The starting design was a 65-residue minibinder that rested mainly through its second and third helices against a DUF3223 domain-containing protein from Alphaproteobacteria.

Starting design: QPPPPEEDYDRAMSVLEQMRQAVEAEDFERVEALVPKAVQVAEKANLADDFREVYLRYRRVKAAQ

Target: MPMGKARRISLTTRSFAKAGDATAFFTAMLNRYNIGDQVSDQDAEDLLALLERHDEYEEKAAGGILGFEVNKPPADVPQFSKKCFWVLKRNGSRIDFSIGHCLKPKPYD

In silico complex, binder last:
Amino acid sequence: MPMGKARRISLTTRSFAKAGDATAFFTAMLNRYNIGDQVSDQDAEDLLALLERHDEYEEKAAGGILGFEVNKPPADVPQFSKKCFWVLKRNGSRIDFSIGHCLKPKPYD
Amino acid sequence: QPPPPEEDYDRAMSVLEQMRQAVEAEDFERVEALVPKAVQVAEKANLADDFREVYLRYRRVKAAQ
Repeated sequence: MPMGKARRISLTTRSFAKAGDATAFFTAMLNRYNIGDQVSDQDAEDLLALLERHDEYEEKAAGGILGFEVNKPPADVPQFSKKCFWVLKRNGSRIDFSIGHCLKPKPYD
Repeated sequence: QPPPPEEDYDRAMSVLEQMRQAVEAEDFERVEALVPKAVQVAEKANLADDFREVYLRYRRVKAAQ
């Protein structure tokens, strides 16, 4: 699919003129954290808005979201990066999600 | 934060598209053969999450066999 036309991304917290800007924004956010850090409340607002785009949002949010952290990607997948975002759930469980999945084209873009 | 150099992005996008096509074709040997290159190119192109998504989709398709 050619990428000649910019695709706008509108989150509840902020908007981006093109998907690449959103990718850069969240990648820069990720890079500000060390492995094991809990994400600040302010950054968590943007991450929740991003996560709401995820095709499996209901599964990612099931049981209640307490917050987000940065940690190593799951050990059973290739390490395409050194760290990724995780959802912290009320029961203490954690589930990872990808920036890229959240930014896939949607009808409402 | 500056975008990745155009060459790095183009190289990684080529590998990503090959991996996506291999998953769609259910060519699992090809998917695994692409992984070392994908790991090499993904992070500097800001495509690590895209590669992880494709790999996880591959695992779901393979598990359904």

The binder's Ala38, Val39, Ala42, Ala48, Phe51, Arg52 and Tyr55 gathered around Phe80, on a target loop. Binder Asp49 lay against target Ser98 and Ile99, while binder Arg52 and Glu53 formed salt bridges with target Asp96 and Lys104, respectively. All structures here were predicted, and every outcome was computed from them rather than measured.

## Mutant 1: position 49

Glutamate in place of Asp49 was predicted to boost binding. The aspartate, on helix 3, had hydrogen-bonded to the target's Ile99 backbone. In a shifted pose, glutamate formed a salt bridge with target Lys60, hydrogen-bonded to His54 and the Ser98 backbone, and packed against Phe97. Its extra methylene probably supplied the reach, outweighing the like charge of nearby target Glu56. This mutant became the incumbent, the design on which further mutations were made.

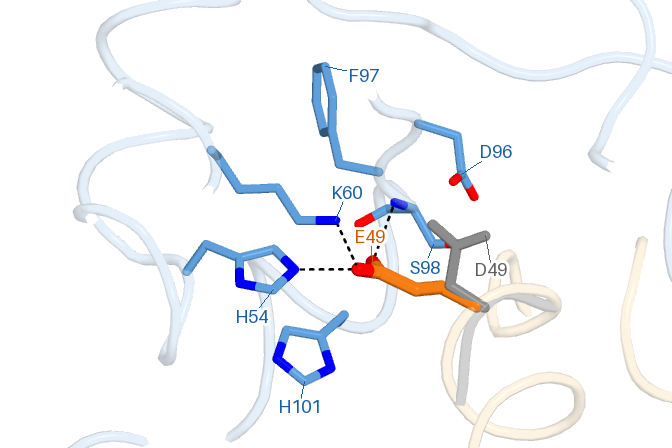
Glutamate (orange) in place of Asp49 (gray, overlaid on the new pose), with target residues including His54, Lys60 and Ser98 in blue. The close-ups each come from a single predicted structure, whose polar contacts are dashed; the text counts only contacts that most of the models share.

## Mutant 2: positions 43, 46 and 52

With tyrosine in place of Glu43, aspartate in place of Asn46 and phenylalanine in place of Arg52, predicted affinity was far lower. No reliable pose emerged. Phenylalanine could not have kept the arginine's salt bridge, by then with target Asp76, but no single mutation could be blamed.

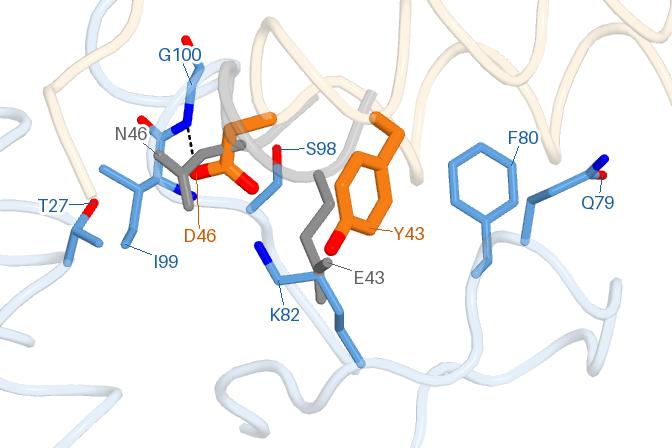
Aspartate in place of Asn46 and tyrosine in place of Glu43, near target Thr27, Phe80 and Lys82.

## Mutant 3: position 46

Leucine in place of Asn46 came out far behind in the prediction. From the loop between helices 2 and 3, asparagine had hydrogen-bonded to target Thr27, touched Ile99 and paired backbones with Gly100. Leucine, whose side chain cannot hydrogen-bond, held no steady contact here, and the binder shifted.

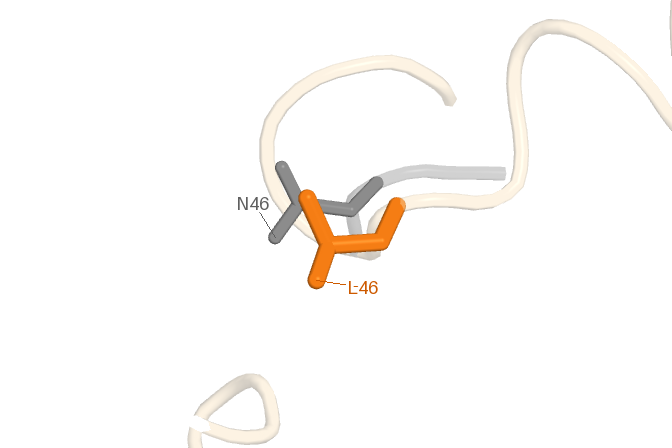
Leucine in place of Asn46, with no target residue near enough to draw.

## Mutant 4: positions 43, 49 and 52

Aspartate in place of Glu43, arginine in place of Glu49 and methionine in place of Arg52 were together computed to be highly unfavorable. The binder could not be placed with confidence. Reversing the charge facing target Lys60 and removing the partner of target Asp76 may both have contributed.

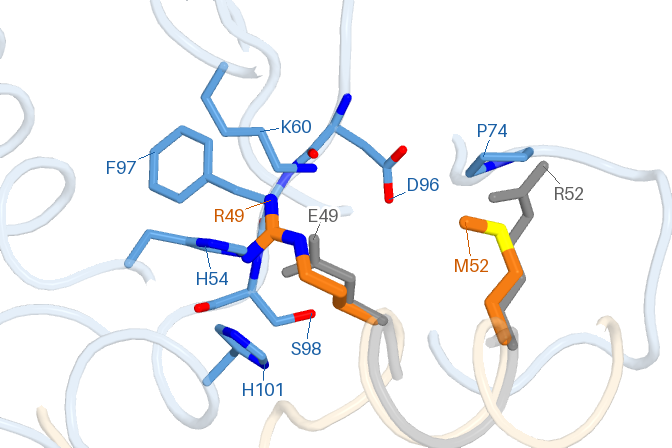
Arginine in place of Glu49 and methionine in place of Arg52, overlaid on the earlier pose near target His54, Lys60 and Pro74.

## Mutant 5: positions 3, 46 and 61

Asparagine in place of Pro3, leucine in place of Asn46 and leucine in place of Val61 came out ahead in the prediction. Leu46 gave up the hydrogen bond to target Thr27, but this time kept the packing against Ile99, a suitably nonpolar partner, and the backbone bond to Gly100. Binder positions 3 and 61 had no steady target contact before or after, so the contacts did not explain why leucine fared better in their company. All three mutations passed into the new incumbent.

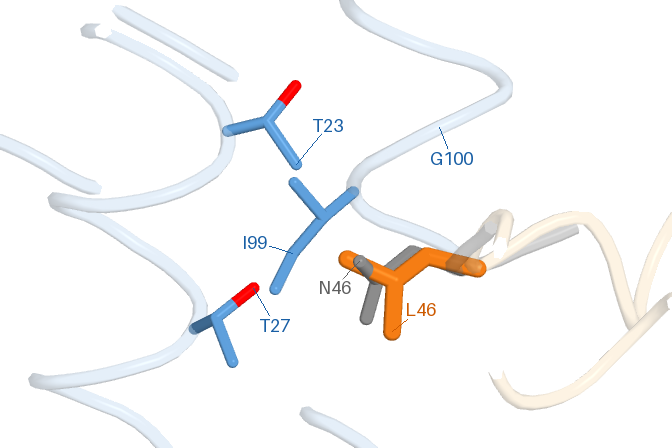
Leucine in place of Asn46, beside target Thr23, Thr27, Ile99 and Gly100.

## Mutant 6: position 56

Asparagine in place of Leu56 was predicted to diminish binding sharply. Leucine, on helix 3, had packed against target Val77, which asparagine only grazed. A polar amide was probably a poor cover for this nonpolar spot.

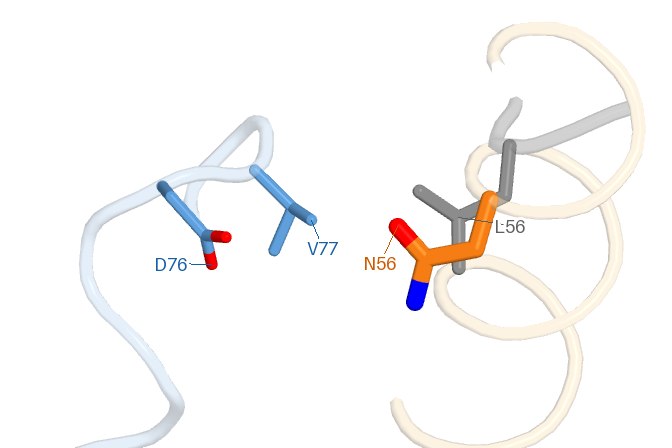
Asparagine in place of Leu56, near target Asp76 and Val77.

## Mutant 7: positions 3, 49 and 50

The mutant with proline in place of Asn3, aspartate in place of Glu49 and glutamate in place of Asp50 was far inferior by the score. As the pose moved, position 49 lost target His54 and Lys60, and position 50 lost target His101 and Lys104. Conserving both charges did not conserve their interactions.

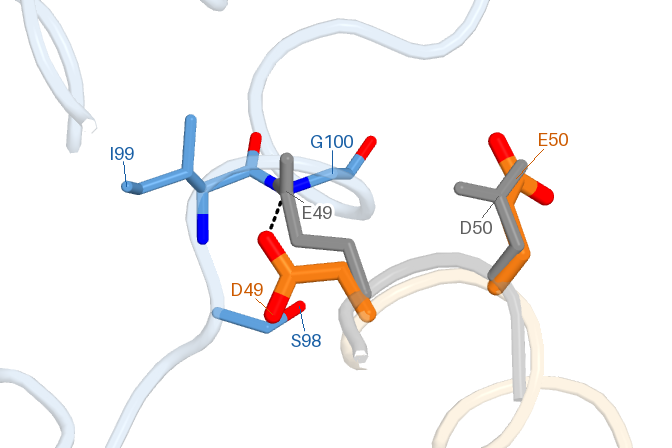
Aspartate in place of Glu49 and glutamate in place of Asp50, near target Ser98, Ile99 and Gly100.

## Mutant 8: positions 46, 49 and 51

Lysine in place of both Leu46 and Glu49, with methionine in place of Phe51, gave much lower predicted affinity. Without a trustworthy pose, repulsion from target Lys60 and lost aromatic packing against target Phe80 remained only possible causes.

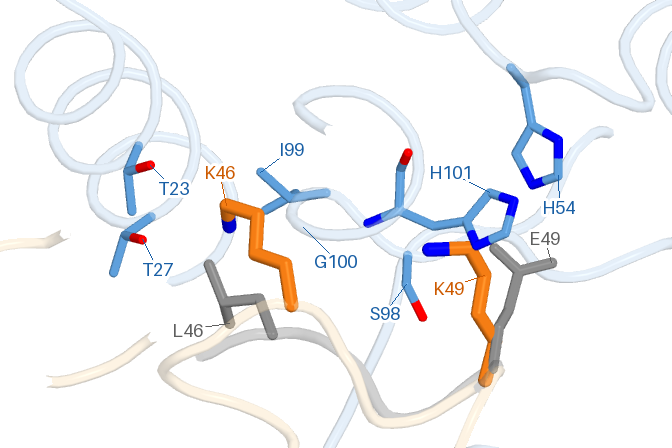
Lysines in place of Glu49 and Leu46, overlaid on the earlier pose near target Thr27, His54 and Ile99.

## Mutant 9: position 49

Histidine in place of Glu49 was computed to be strongly unfavorable. In a shifted pose it kept a backbone hydrogen bond to target Ser98 and touched Ile99, but lost His54 and Lys60. A mostly neutral ring apparently could not stand in for the carboxylate.

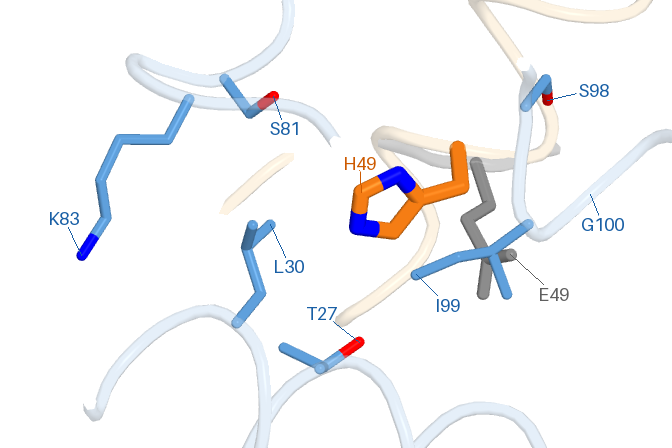
Histidine in place of Glu49, near target Ser81, Ser98 and Ile99.

## Mutant 10: positions 9, 10 and 51

Glutamine in place of Tyr9, tyrosine in place of Asp10 and valine in place of Phe51 fell far behind in the prediction. The two helix 1 positions had little or no target contact either way, and valine still met target Phe80. The smaller side chain may have enclosed that ring less well, but the contacts offered no clear explanation.

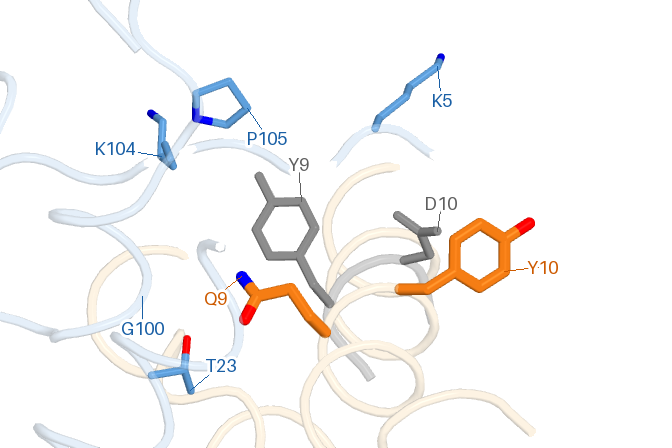
Glutamine in place of Tyr9 and tyrosine in place of Asp10, with target Gly100, Lys104 and Pro105.

## Mutant 11: position 42

With glycine in place of Ala42, the design was much inferior by the score. Alanine's methyl group had touched target Phe80. That contact vanished, as did the backbone hydrogen bond from binder Glu43 to the same residue. Glycine's flexibility may also have loosened helix 2.

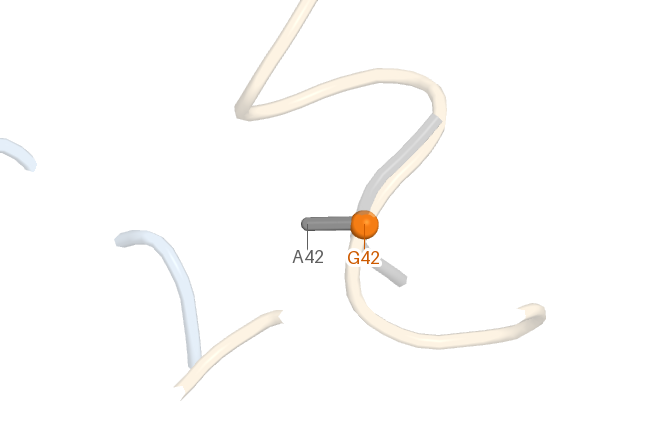
Glycine in place of Ala42, with no target residue within drawing range.

## Mutant 12: positions 5, 43 and 49

Glutamine in place of Pro5, lysine in place of Glu43 and aspartate in place of Glu49 were predicted to diminish binding greatly. The binder shifted: Gln5 left target Gly20 and Thr23, Lys43 merely brushed target Phe80, and Asp49 retained only target Ser98. The costs of these losses could not be separated.

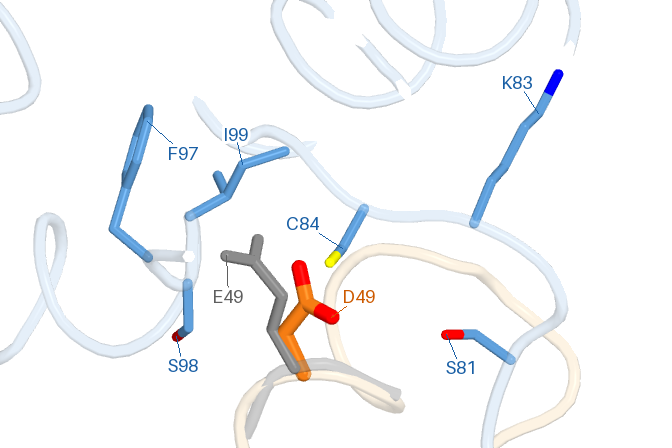
Aspartate in place of Glu49, near target Phe97, Ser98 and Ile99.

## Mutant 13: positions 6, 48 and 59

Tyrosine in place of both Glu6 and Arg59, with threonine in place of Ala48, left predicted affinity far lower. Tyr6 only grazed target Pro2, and Tyr59 lost arginine's hydrogen bond to the target's Asp76 backbone. Thr48 still touched target Phe80, but binder Ala38 no longer did, so the branched threonine may have disturbed the packing there.

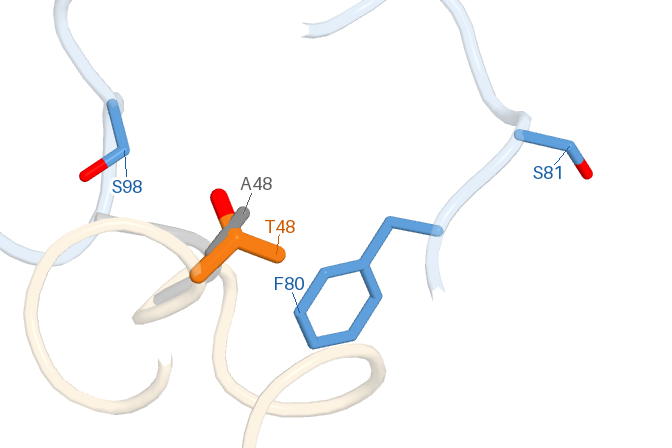
Threonine in place of Ala48, beside target Phe80, Ser81 and Ser98.

## Mutant 14: position 5

Serine in place of Pro5 was computed to be very unfavorable. Proline, in helix 1, had rested on target Gly20 and Thr23, whereas serine made no lasting contact. Binder Asn3 and Pro4 picked up contacts on that target helix, but binder Arg52 lost its salt bridge to target Asp76. The rigid ring may have helped seat the whole binder.

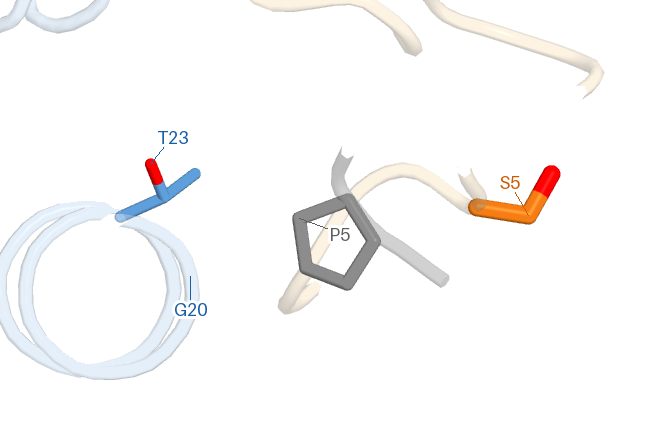
Serine in place of Pro5, with target Gly20 and Thr23.

## Mutant 15: positions 42, 48 and 49

Glutamate in place of Ala42, methionine in place of Ala48 and isoleucine in place of Glu49 came out far behind in the prediction. No dependable pose was found. Larger side chains may have crowded target Phe80, and isoleucine offered no charge for target Lys60.

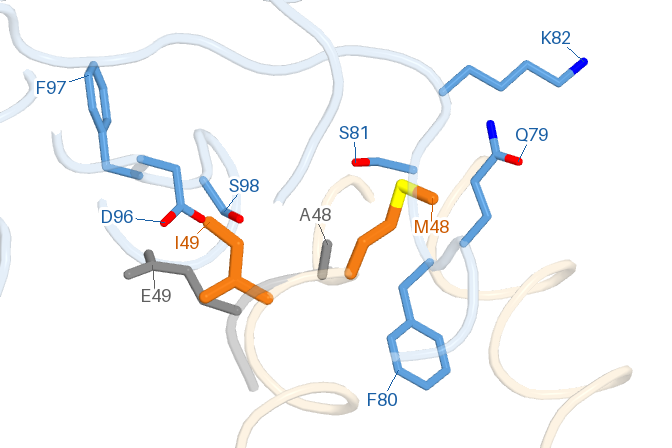
Isoleucine in place of Glu49 and methionine in place of Ala48, overlaid on the earlier pose near target Phe80, Phe97 and Ser98.

## Mutant 16: position 52

Lysine in place of Arg52 was far inferior by the score. Arginine had lain against target Pro74 and Val77 while pairing with Asp76. Lysine paired with target Asp96 instead, in a changed pose, suggesting that arginine's length and flat guanidinium group mattered beyond its charge.

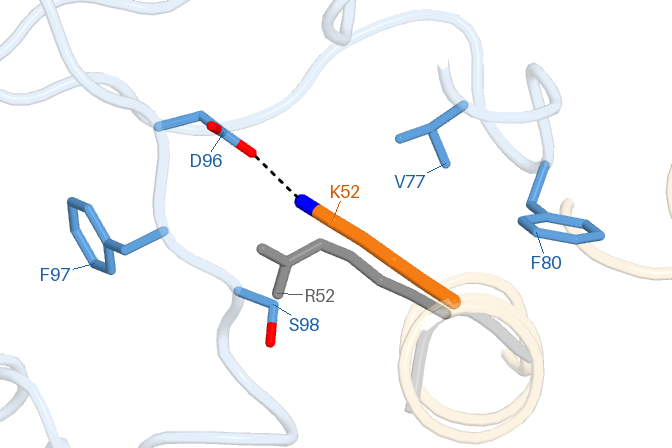
Lysine in place of Arg52, near target Val77, Phe80 and Asp96.

## Mutant 17: position 49

With aspartate in place of Glu49 as the sole mutation, predicted affinity was much lower. The shorter acid returned to the target's Ile99 backbone, abandoning His54 and Lys60, and the shifted binder lost its Pro5 contacts. This supported reach as the reason for preferring glutamate.

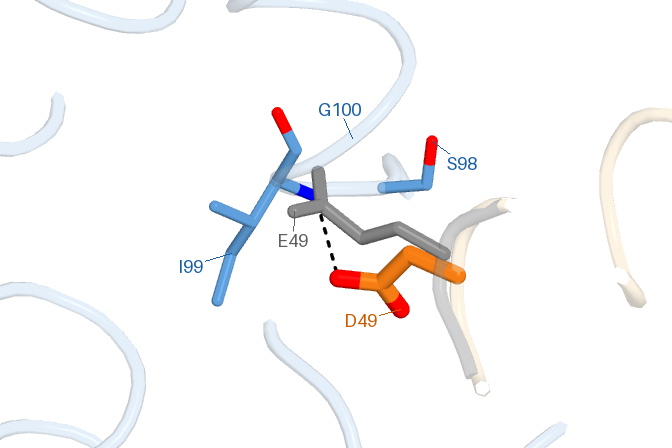
Aspartate in place of Glu49, beside target Ser98, Ile99 and Gly100.

## Mutant 18: position 50

Lysine in place of Asp50 was predicted to diminish binding severely. Aspartate had hydrogen-bonded to target His101 and formed a salt bridge with Lys104. Lysine did neither, and the pose moved, plausibly because attraction had become repulsion.

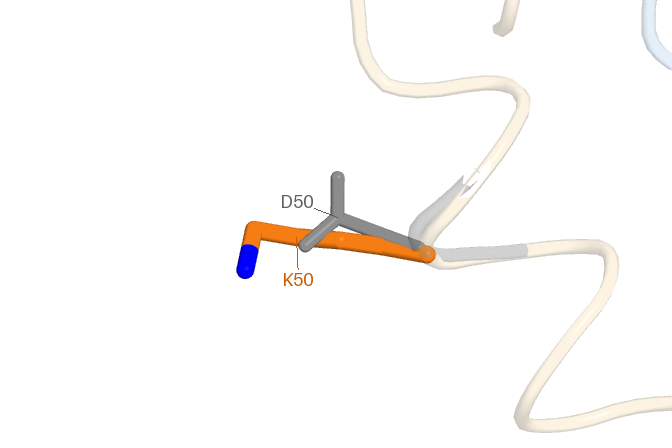
Lysine in place of Asp50, with no target residue close enough to show.

## The final design and the target's preferences

Mutant 5 was the best overall, with a confidently modelled interface and far higher predicted affinity than the start. It carried Asn3, Leu46, Glu49 and Leu61.

Final design: QPNPPEEDYDRAMSVLEQMRQAVEAEDFERVEALVPKAVQVAEKALLAEDFREVYLRYRRLKAAQ

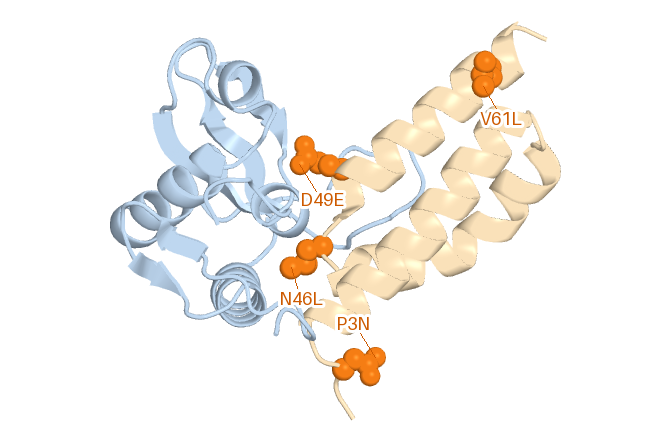
The final complex, with the target pale blue, the binder pale orange and side chains that differ from the start as orange spheres.

The predictions favored three specific charged side chains on binder helix 3: glutamate at 49 for target His54 and Lys60, aspartate at 50 for target His101 and Lys104, and arginine at 52 for target Asp76. They also favored close nonpolar packing, with binder Ala42 against target Phe80, Leu56 against target Val77, and Pro5 against target Gly20 and Thr23. Binder Ala48, Phe51 and Arg59 looked worth keeping, though none was mutated alone, and Leu46 was favored only alongside Asn3 and Leu61.

The changes to avoid, according to the predictions, were reversing the charge of either acid, making the packing residues at 5 and 56 polar, and removing the methyl at 42. Even aspartate at 49 or lysine at 52 was computed to be very costly, so this target appeared to need length and shape matched as closely as charge.